Side-chain replacements in an antibody Fv modelled against a YhcH/YjgK/YiaL family protein

The starting design was an antibody Fv set against a YhcH/YjgK/YiaL family protein from Peptoniphilaceae, possibly one domain of it. All structures and binding effects here were predicted by computation, not measured.

Target: MIFLTIEQNYQQMGLSPVLVKVIDFLKENSLALKSKEIGVYELEGKDIFYQVIETETEEIQRRNAESHKEYLDVQFVVIGEEFIGITPWKNSYKVQNVDVNRDLWLYESVENEGYIHAVEGCVSIFYPEDIHKPQIAVNGPAFEKKVVVKVKYSLIMQ

Starting design: VH: QVQLVQSGAEVKKPGASVKVSCKVSGYSITNYNIHWVRQAPGKGLEWMGGFIPKDGEAIYAQKFQGRVTMTEDTSTDTAYMELSSLRSEDTAVYYCATSSSEEPYFVYLDPWGRGTLVTVSS VL: QSALTQPPSASGSPGQSVTISCTGTSSNIGGSNSVSWYQQHPGKAPKLMIYEVFMNASGVPDRFSGSKSGNTASLTVSGLQAEDEADYYCSSYIYRKGILVFGTGTKVTVL

Computed backbone of the complex, before any changes:
Amino acid sequence: MIFLTIEQNYQQMGLSPVLVKVIDFLKENSLALKSKEIGVYELEGKDIFYQVIETETEEIQRRNAESHKEYLDVQFVVIGEEFIGITPWKNSYKVQNVDVNRDLWLYESVENEGYIHAVEGCVSIFYPEDIHKPQIAVNGPAFEKKVVVKVKYSLIMQ
Amino acid sequence: QVQLVQSGAEVKKPGASVKVSCKVSGYSITNYNIHWVRQAPGKGLEWMGGFIPKDGEAIYAQKFQGRVTMTEDTSTDTAYMELSSLRSEDTAVYYCATSSSEEPYFVYLDPWGRGTLVTVSS
Amino acid sequence: QSALTQPPSASGSPGQSVTISCTGTSSNIGGSNSVSWYQQHPGKAPKLMIYEVFMNASGVPDRFSGSKSGNTASLTVSGLQAEDEADYYCSSYIYRKGILVFGTGTKVTVL
């Protein structure tokens, strides 16, 4: 996983050109995204698309650990904040549910979970082996607006 | 893969009630919002409502408000839809279908049960 | 809760394309509400074909494609095959109300 802000010199961090382009888009549109309607939007067809969501953060006990296989997540906080639980993948973790259409694996439990504090302007990149538990309340449940960019993993592996 | 197994066909008289079941297998029912959709003979699909297990609540289409109750039994992974004060126009195939309990905005229905025919006749 | 408007029927010859419209309002299809498409063969349950306007459900070939412009969503079925003869329904999820609305349905005939 990679954790950064749009104000960093991320162009010089050795990231894939595809990821730099995605972060450039988020930076260039950060103000406009505050008023962007909830929905699903294409950047490069089905290869790169993004979701604009508005949610209420929840206590950690109500959140599930998840991962993806076909797409990377590039998550961007537009308004508000969250804690995100992070855990490296381990083949011994038991799967609670699978939603193939959503490219979503949910885990019953994970071990040695770390946490990051994502605030407005933070970008979090989750690769297929990055188990993450997003939208955890920081100071009790609160409103958050975020963007989740889905980047087809094969574009990174080329 | 999750599967939905519905109860068998029912014949009811006007004024009676019917309770249709939908058993979830493969994963726990708590992973899903269970929706009920009906289809009268030769007609289109009509959404009746959905159950949100995380909150223990249902949202009903306005047309059915007051006549429909949607519940779940997590110990048997079974959802129920009960429709009261039956009329002949309630003759339809009743489907259960799932959406993800993790998705509040981009909702679609997959998979679907095979349907339960309810016939209301005197 | 008005149903979304679809043409009652559409037809094409094998190998041709058919486009089905689904017209609503700014409160459902318009804006950014999710749109899905379902295929239903006679006597069968509906099957998800397209979700989130343009995404193919698992196992659905790329000759099925979805799009949206303004208050109208479209399903295009290219390379028509005999098995594509079915009823097709659009739906929109109105997230502010937590309700689903289906289209009136389109019978596709393969000539």
């Amino acid at each position: 996983m990679i954790f950064l802000t749009i104000e960093q010199n991320y162009q010089q961090m050795g990231l894939s050109p595809v990821l730099v382009k995605v972060i450039d888009f988020l930076k260039e549109n950060s103000l406009a995204l505050k008023s962007k309607e909830i929905g699903v939007y294409e950047l490069e067809g089905k290869d790169i698309f993004y979701q604009v969501i508005e949610t209420e953060t929840e206590e950690i006990q109500r959140r599930n650990a998840e991962s993806h296989k076909e797409y990377l997540d590039v998550q961007f906080v537009v308004i508000g904040e969250e804690f995100i639980g992070i855990t490296p993948w381990k083949n011994s973790y038991k799967v609670q549910n699978v939603d193939v259409n959503r490219d979503l694996w949910l885990y019953e439990s994970v071990e040695n979970e770390g946490y990051i504090h994502a605030v407005e302007g933070c970008v979090s990149i989750f690769y297929p082996e990055d188990i993450h538990k997003p939208q955890i309340a920081v100071n009790g449940p609160a409103f958050e607006k975020k963007v989740v960019v889905k980047v087809k993993y094969s574009l990174i592996m080329q | 893969q999750v599967q939905l197994v519905q109860s068998g066909a029912e014949v009811k008289k006007p004024g009676a009630s019917v309770k249709v079941s939908c058993k979830v297998s493969g994963y726990s029912i708590t992973n899903y919002n269970i929706h009920w959709v009906r289809q009268a003979p030769g007609k289109g699909l009509e959404w009746m409502g959905g159950f949100i297990p995380k909150d223990g609540e249902a949202i009903y289409a306005q047309k059915f408000q007051g006549r429909v109750t949607m519940t779940e039994d997590t110990s048997t992974d079974t959802a129920y839809m009960e429709l009261s004060s039956l009329r002949s126009e309630d003759t339809a195939v009743y489907y259960c279908a799932t959406s993800s309990s993790e998705e509040p905005y981009f909702v679609y229905l997959d998979p679907w049960g095979r349907g339960t025919l309810v016939t209301v006749s005197s | 809760q008005s149903a979304l408007t679809q043409p009652p029927s559409a037809s094409g010859s094998p190998g041709q394309s058919v486009t089905i419209s689904c017209t609503g309002t700014s409160s459902n299809i318009g804006g950014s509400n999710s749109v899905s498409w379902y295929q239903q063969h006679p006597g069968k349950a509906p099957k998800l074909m397209i979700y989130e306007v343009f995404m193919n459900a698992s196992g659905v070939p790329d000759r099925f494609s979805g799009s949206k412009s303004g208050n109208t969503a479209s399903l295009t079925v290219s390379g028509l095959q005999a098995e594509d003869e079915a009823d097709y329904y659009c739906s929109s999820y109105i997230y502010r109300k937590g309700i689903l609305v289906f289209g009136t349905g389109t019978k596709v005939t393969v000539l």

Numbering is sequential along each chain; binder residues are marked VH or VL, and unmarked residues are the target's. CDR-H3 reached from Ile38 and Ile53 across to Asn101 and Arg102. CDR-L2 lay along Val40, Lys46 and Phe49, while CDR-H1 met Gln96 and Asn97.

From what the model said, VL E52I with VL S58A likely had little effect on binding. In CDR-L2, VL Ile52 traded a salt bridge to Arg102 for packing on Phe49, perhaps an even exchange. VL Ala58 kept its hydrogen bond to Asn101, which used the binder's backbone. Neither replacement was retained.

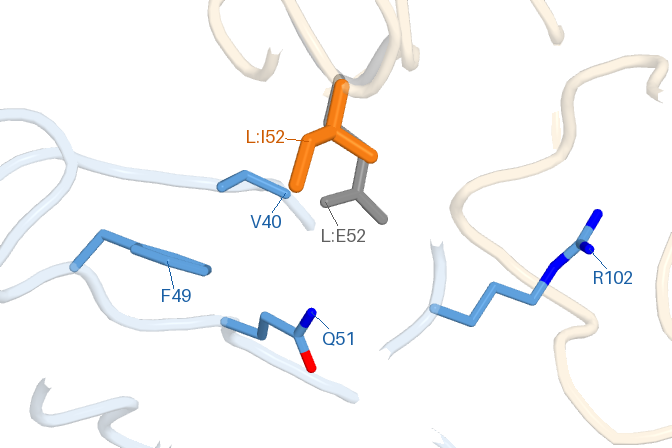
VL E52I near Val40, Phe49 and Arg102, with the old side chain gray, the new orange and target residues blue. These views use one predicted model apiece and draw its polar contacts as dashes; a bond that most other predictions lack is treated as absent in the text.

Computationally, the variant carrying VH P53S, E102Y and F106L bound comparably to the working design, which stayed unchanged. VH Tyr102 added hydrogen bonds to Arg63 and Glu66, but the smaller VH Leu106 gave up packing from Ile38 to Ile53, possibly cancelling the gain. VH position 53 had no steady contact either way.

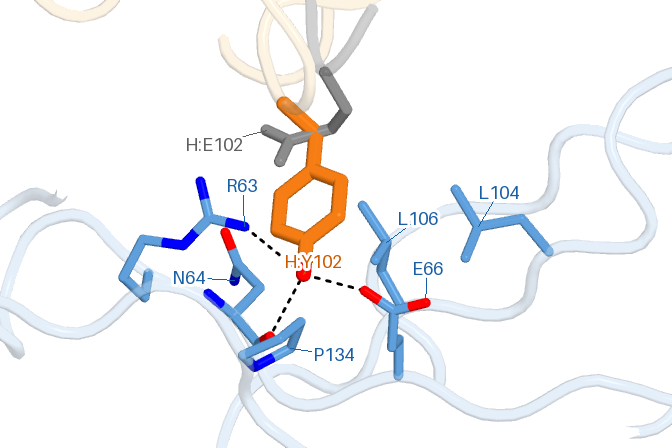
VH E102Y with Arg63, Asn64, Glu66 and Leu106.

With VH Y27D, VL S32P and VL R96Y, predicted affinity roughly matched the working design, and none was kept. VH Asp27 still touched Gln96 but left Asn97. VL Pro32 packed on Glu37 and Ile38 without serine's hydrogen bond, and VL position 96 stayed clear of the target.

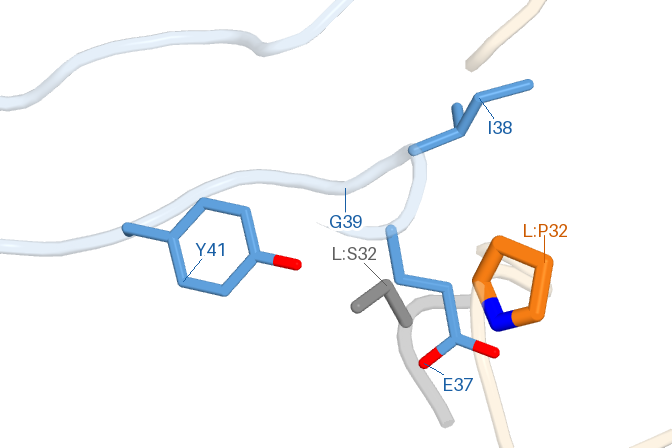
VL S32P with Glu37, Ile38 and Gly39.

Relative to the working design, VH E102Y, VH E103D and VL F54E made the modelled interaction much weaker. VH Tyr102 lost the hydrogen bond to Asn64, while VH Asp103 preserved the Arg102 salt bridge. VL Glu54 replaced ring packing on Val40, Glu42 and Lys46 with a negative charge near Glu42, a plausible cost. The set was dropped.

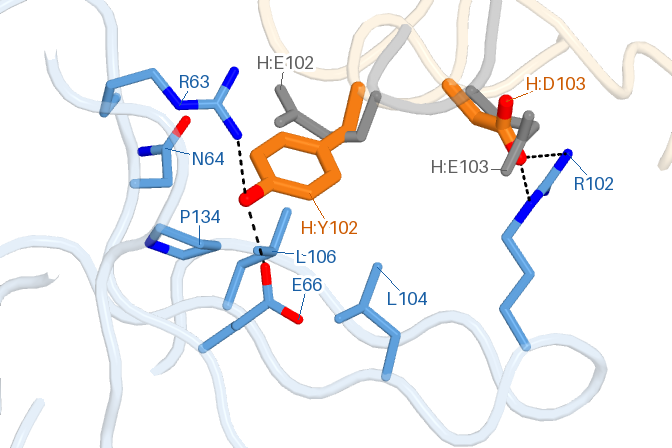
VH E102Y and E103D with Asn64, Arg102 and Leu106.

Put simply, VH N31G, E103D and Y105V were predicted to leave the binder sticking much as before, and were not kept. VH Gly31 lost the Gln96 hydrogen bond but made a backbone one to Asn97, and VH Asp103 again paired with Arg102. VH Val105 only grazed Ile38, Ile53 and Glu54, suggesting that tyrosine's packing there was dispensable.

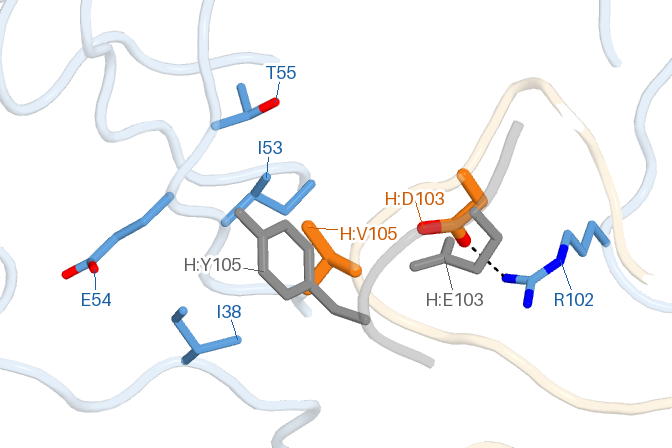
VH Y105V and E103D with Ile38, Ile53, Glu54 and Arg102.

Computed binding strength for VH Y105R with VL Y95F and R96N seemed lower than for the working design. VH Arg105 still bonded to the Glu54 backbone but left Ile38 and Ile53, greasy neighbours poorly suited to a charge. VL Phe95 also lost Ile38, and VL Asn96 made no steady contact. All were discarded.

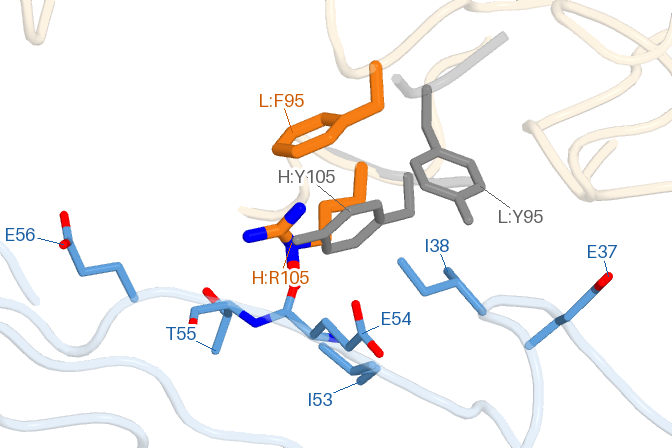
VH Y105R and VL Y95F with Ile38, Ile53, Glu54 and Thr55.

According to the model, VH K54D, VH Y108T and VL N56E likely diminished binding greatly. VH Asp54 exchanged a like-charge neighbour, Arg63, for another, Glu58. The short VH Thr108 lost tyrosine's hold on Asp99, Asn101 and Arg102, and salt bridges to Arg62 and Arg102 disappeared. VL Glu56 paired with Lys46, apparently too little compensation, and the working design stood.

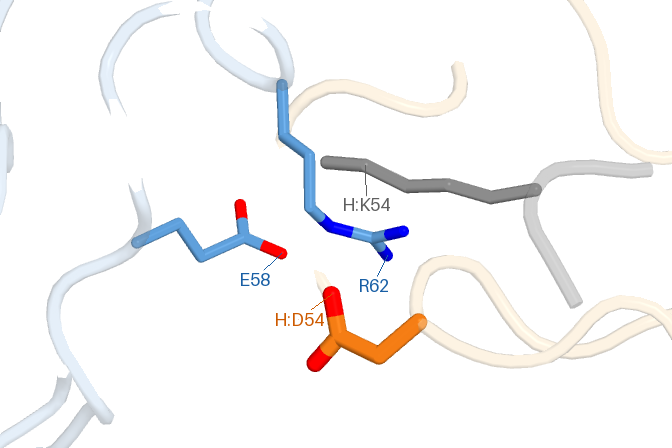
VH K54D with Glu58 and Arg62, the old binder overlaid on the new pose.

Computationally, the variant carrying VH Y27D and Y32K bound less favorably than the working design and was set aside. VH Asp27 hydrogen-bonded to Asn97 but left Gln96, while VH Lys32 lost tyrosine's bond to Asn97. VH Asn31 also let go, so removing both rings may have loosened CDR-H1.

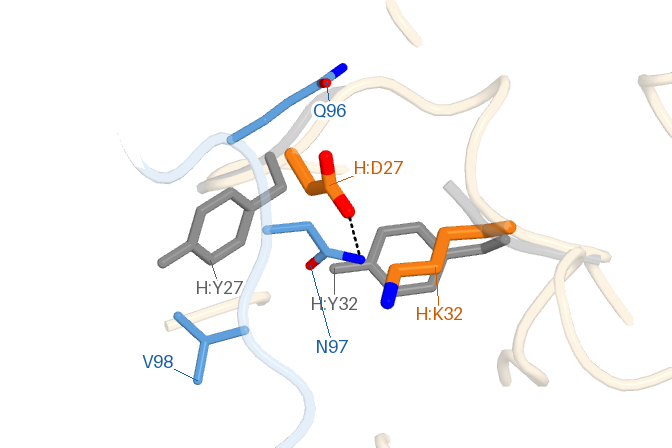
VH Y27D and Y32K with Gln96, Asn97 and Val98.

With VH F106W, VH Y108F and VL F54Y, predicted affinity stayed about level, and nothing was carried forward. VH Trp106 lost Ile38 and the backbone bond to Arg102, and VH Phe108 lacked the hydroxyl for Asp99. VL Tyr54 added a backbone bond to Lys46. The rings kept most of their packing, which may explain the tolerance.

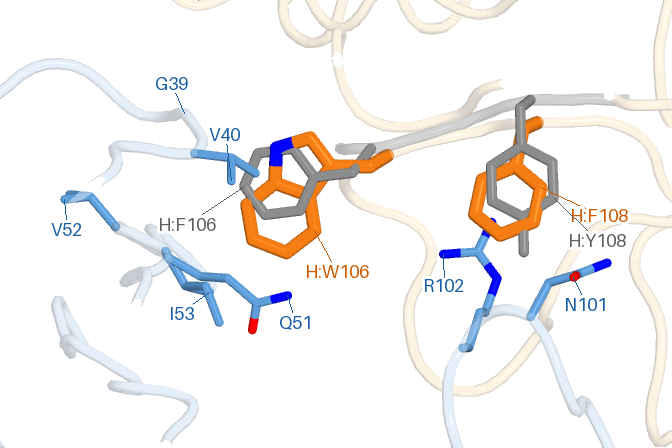
VH F106W and Y108F with Val40, Ile53, Asn101 and Arg102.

Relative to the working design, VH Y105I with VL M55F made the modelled interaction stronger. VL Met55 had packed only on Phe49, whereas the broader VL Phe55 also covered Val40 and the Lys46 side chain. VH Ile105 scarcely reached tyrosine's former partners, so the new ring seemed the likelier contributor, though it was not tested alone. This became the working design.

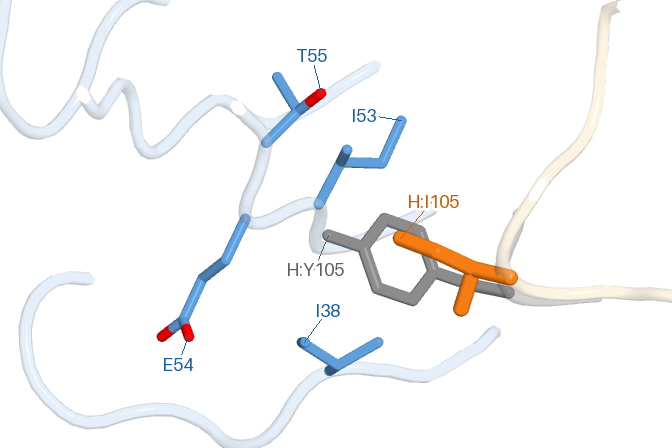
VH Y105I with Ile38, Ile53 and Glu54.

Put simply, VH E102Y, VH F106L and VL F54D were predicted to make the binder stick more tightly, and all were adopted. VH Tyr102 kept the Asn64 and Leu106 contacts, while VH Leu106 withdrew from the Val40 strand and packed on Arg102. VL Asp54, though near Glu42, formed a salt bridge with Lys46 that glutamate had not, and VL Arg96 paired with Glu37. These charge pairs may have outweighed the lost packing.

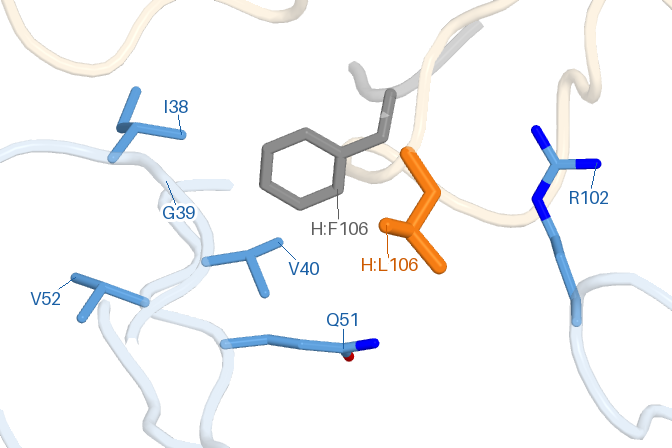
VH F106L with Ile38, Val40, Gln51 and Arg102.

Computed binding strength for VL D54S, F55L and Y95F seemed far lower than for the working design, which was retained. VL Ser54 lost the Lys46 salt bridge, VL Leu55 left Lys46 and Phe49 for Val40, and VL Phe95 lost Ile38. The pose shifted, perhaps because several VL footholds went together.

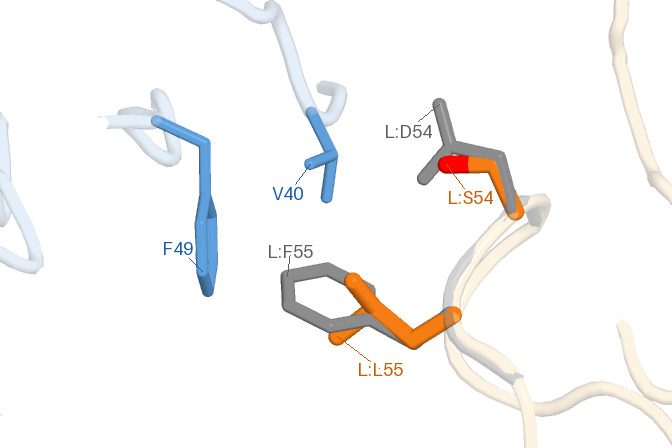
VL F55L and D54S with Val40 and Phe49, the old binder overlaid on the new pose.

From what the model said, VH Y27N, S100W and E103D likely enhanced binding. VH Ser100 had hardly reached Arg102, but tryptophan's broad ring packed on both Arg102 and Leu106. The shorter VH Asp103 formed a salt bridge with Arg102 and no longer sat near Glu66. These gains plausibly outweighed the packing lost by VH Asn27 and VH Tyr102. The variant became the working design.

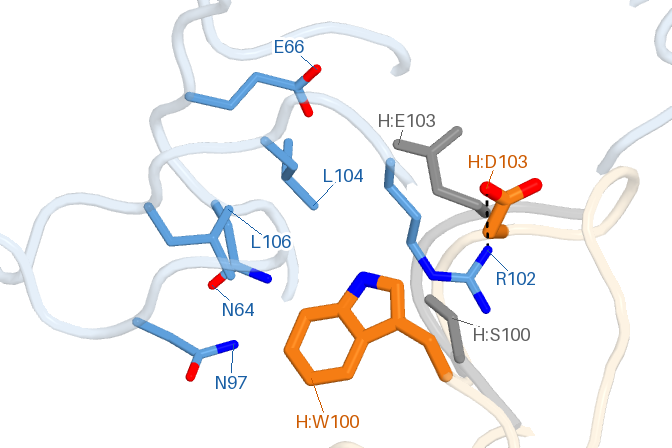
VH S100W and E103D with Glu66, Arg102 and Leu106.

Computationally, the variant carrying VH Y108F, VL F55Q and VL Y95N bound far less favorably and was dropped. VH Phe108 lost the hydroxyl's hydrogen bonds but still packed on Asn101 and Arg102. Polar VL Gln55 and VL Asn95 gave up the packing on Lys46 and Phe49, and on Ile38 and Gly39, respectively, and the pose moved. Since VH Y108F had been tolerated earlier, the VL changes were more suspect.

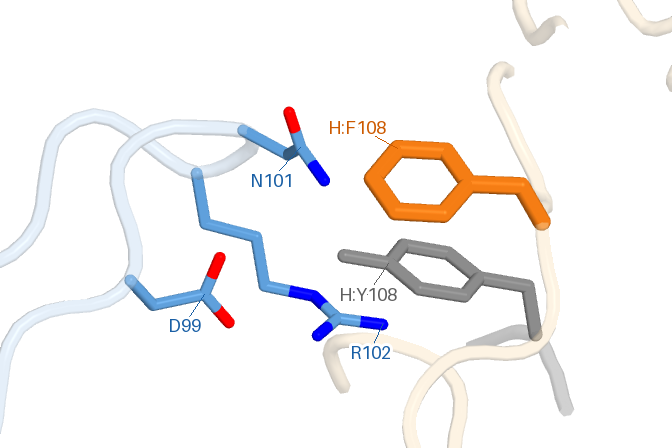
VH Y108F with Asp99, Asn101 and Arg102.

With VH W100D, VL S32M and VL F55W, predicted affinity fell sharply, so the working design stood. VH Asp100 paired with Arg102 but lost Leu106 and brought negative charge near Asp99, possibly the main cost. VL Met32 lost the hydrogen bond to the Ile38 backbone, while VL Trp55 still packed on Lys46 and Phe49.

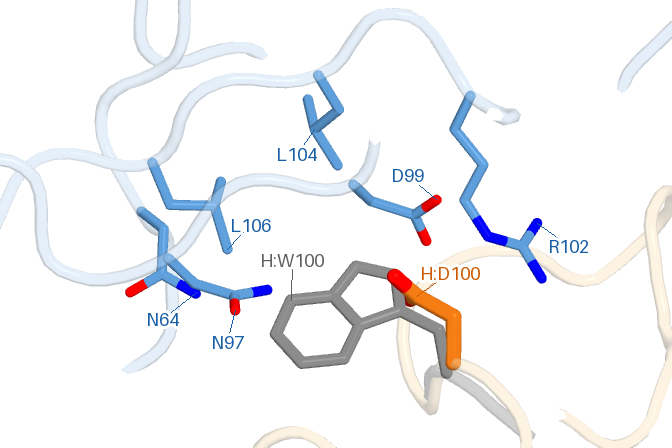
VH W100D with Asp99, Arg102 and Leu106.

Relative to the working design, VH L106F with VL F55S made the modelled interaction weaker, and neither was kept. VH Phe106 held Arg102 and added Val40. The small VL Ser55 left Phe49 and scarcely met Lys46, and VL Asp54 lost its backbone bond to Lys46, pointing to the missing ring as the likelier cause.

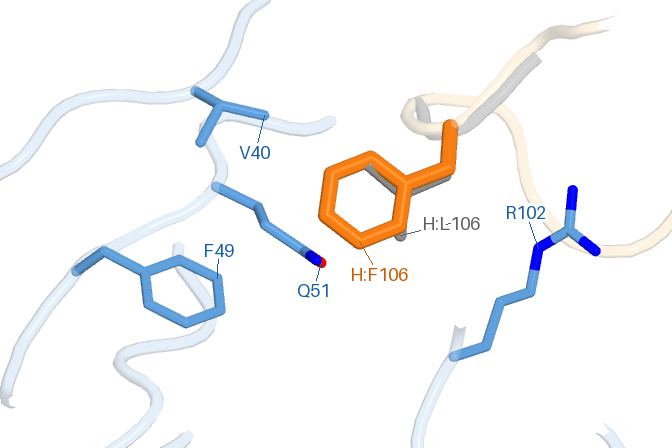
VH L106F with Val40, Gln51 and Arg102.

Put simply, VH D110L, VL Y51F and VL F55Y were predicted to leave the binder sticking about as before, and were not adopted. VH position 110 remained marginal to Asn101. Framework VL Phe51 lost its hydrogen bond to Asn101 but kept the packing, and VL Tyr55 held Lys46 without Phe49. New VH Tyr102 bonds to Arg63 and Asn64 may have offset these losses.

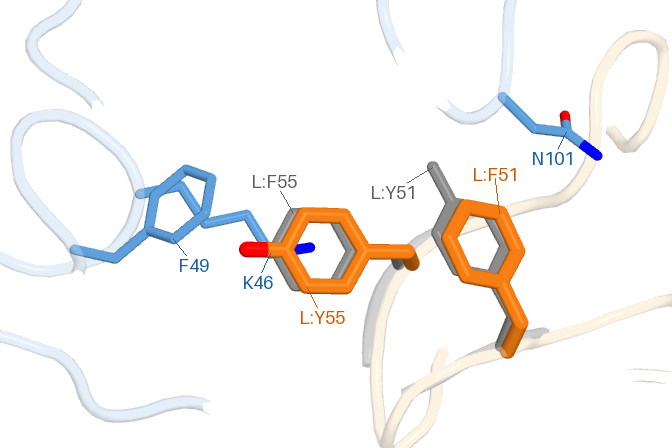
VL F55Y and Y51F with Lys46, Phe49 and Asn101.

The best design carried VH Y27N, S100W, E102Y, E103D, Y105I and F106L, with VL F54D and M55F. It was predicted to bind far better than the start, with a confidently modelled interface.

Final design: VH: QVQLVQSGAEVKKPGASVKVSCKVSGNSITNYNIHWVRQAPGKGLEWMGGFIPKDGEAIYAQKFQGRVTMTEDTSTDTAYMELSSLRSEDTAVYYCATSWSYDPILVYLDPWGRGTLVTVSS VL: QSALTQPPSASGSPGQSVTISCTGTSSNIGGSNSVSWYQQHPGKAPKLMIYEVDFNASGVPDRFSGSKSGNTASLTVSGLQAEDEADYYCSSYIYRKGILVFGTGTKVTVL

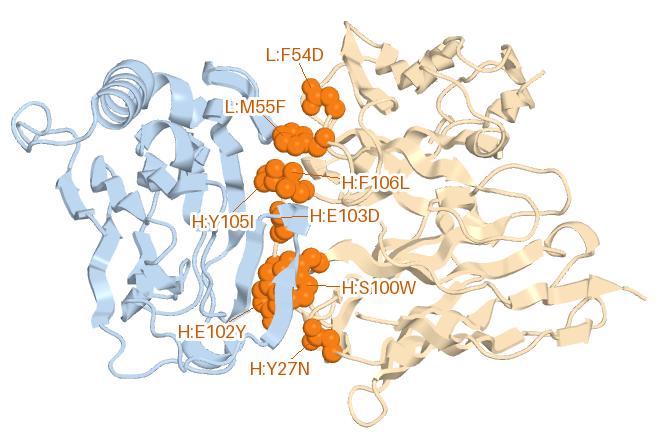
The final complex, with the target pale blue, the binder pale orange and side chains that differ from the start as orange spheres.

Because replacements came in groups, individual preferences remained inferences. The predictions favored surrounding Arg102 with a large ring at VH 100, aspartate at VH 103, leucine at VH 106 and tyrosine at VH 108, which also bonded to Asn101. They favored isoleucine at VH 105 against Gln51 and Ile53, aspartate at VL 54 for Lys46, and phenylalanine at VL 55 over Lys46 and Phe49, where tyrosine was tolerated. Tyrosine at VL 95 covered Ile38 and Gly39, and every variant replacing it fared worse. The disfavored variants suggested avoiding small or non-aromatic polar residues at VL 55, threonine at VH 108, arginine at VH 105, and acids near Asp99 or Glu58.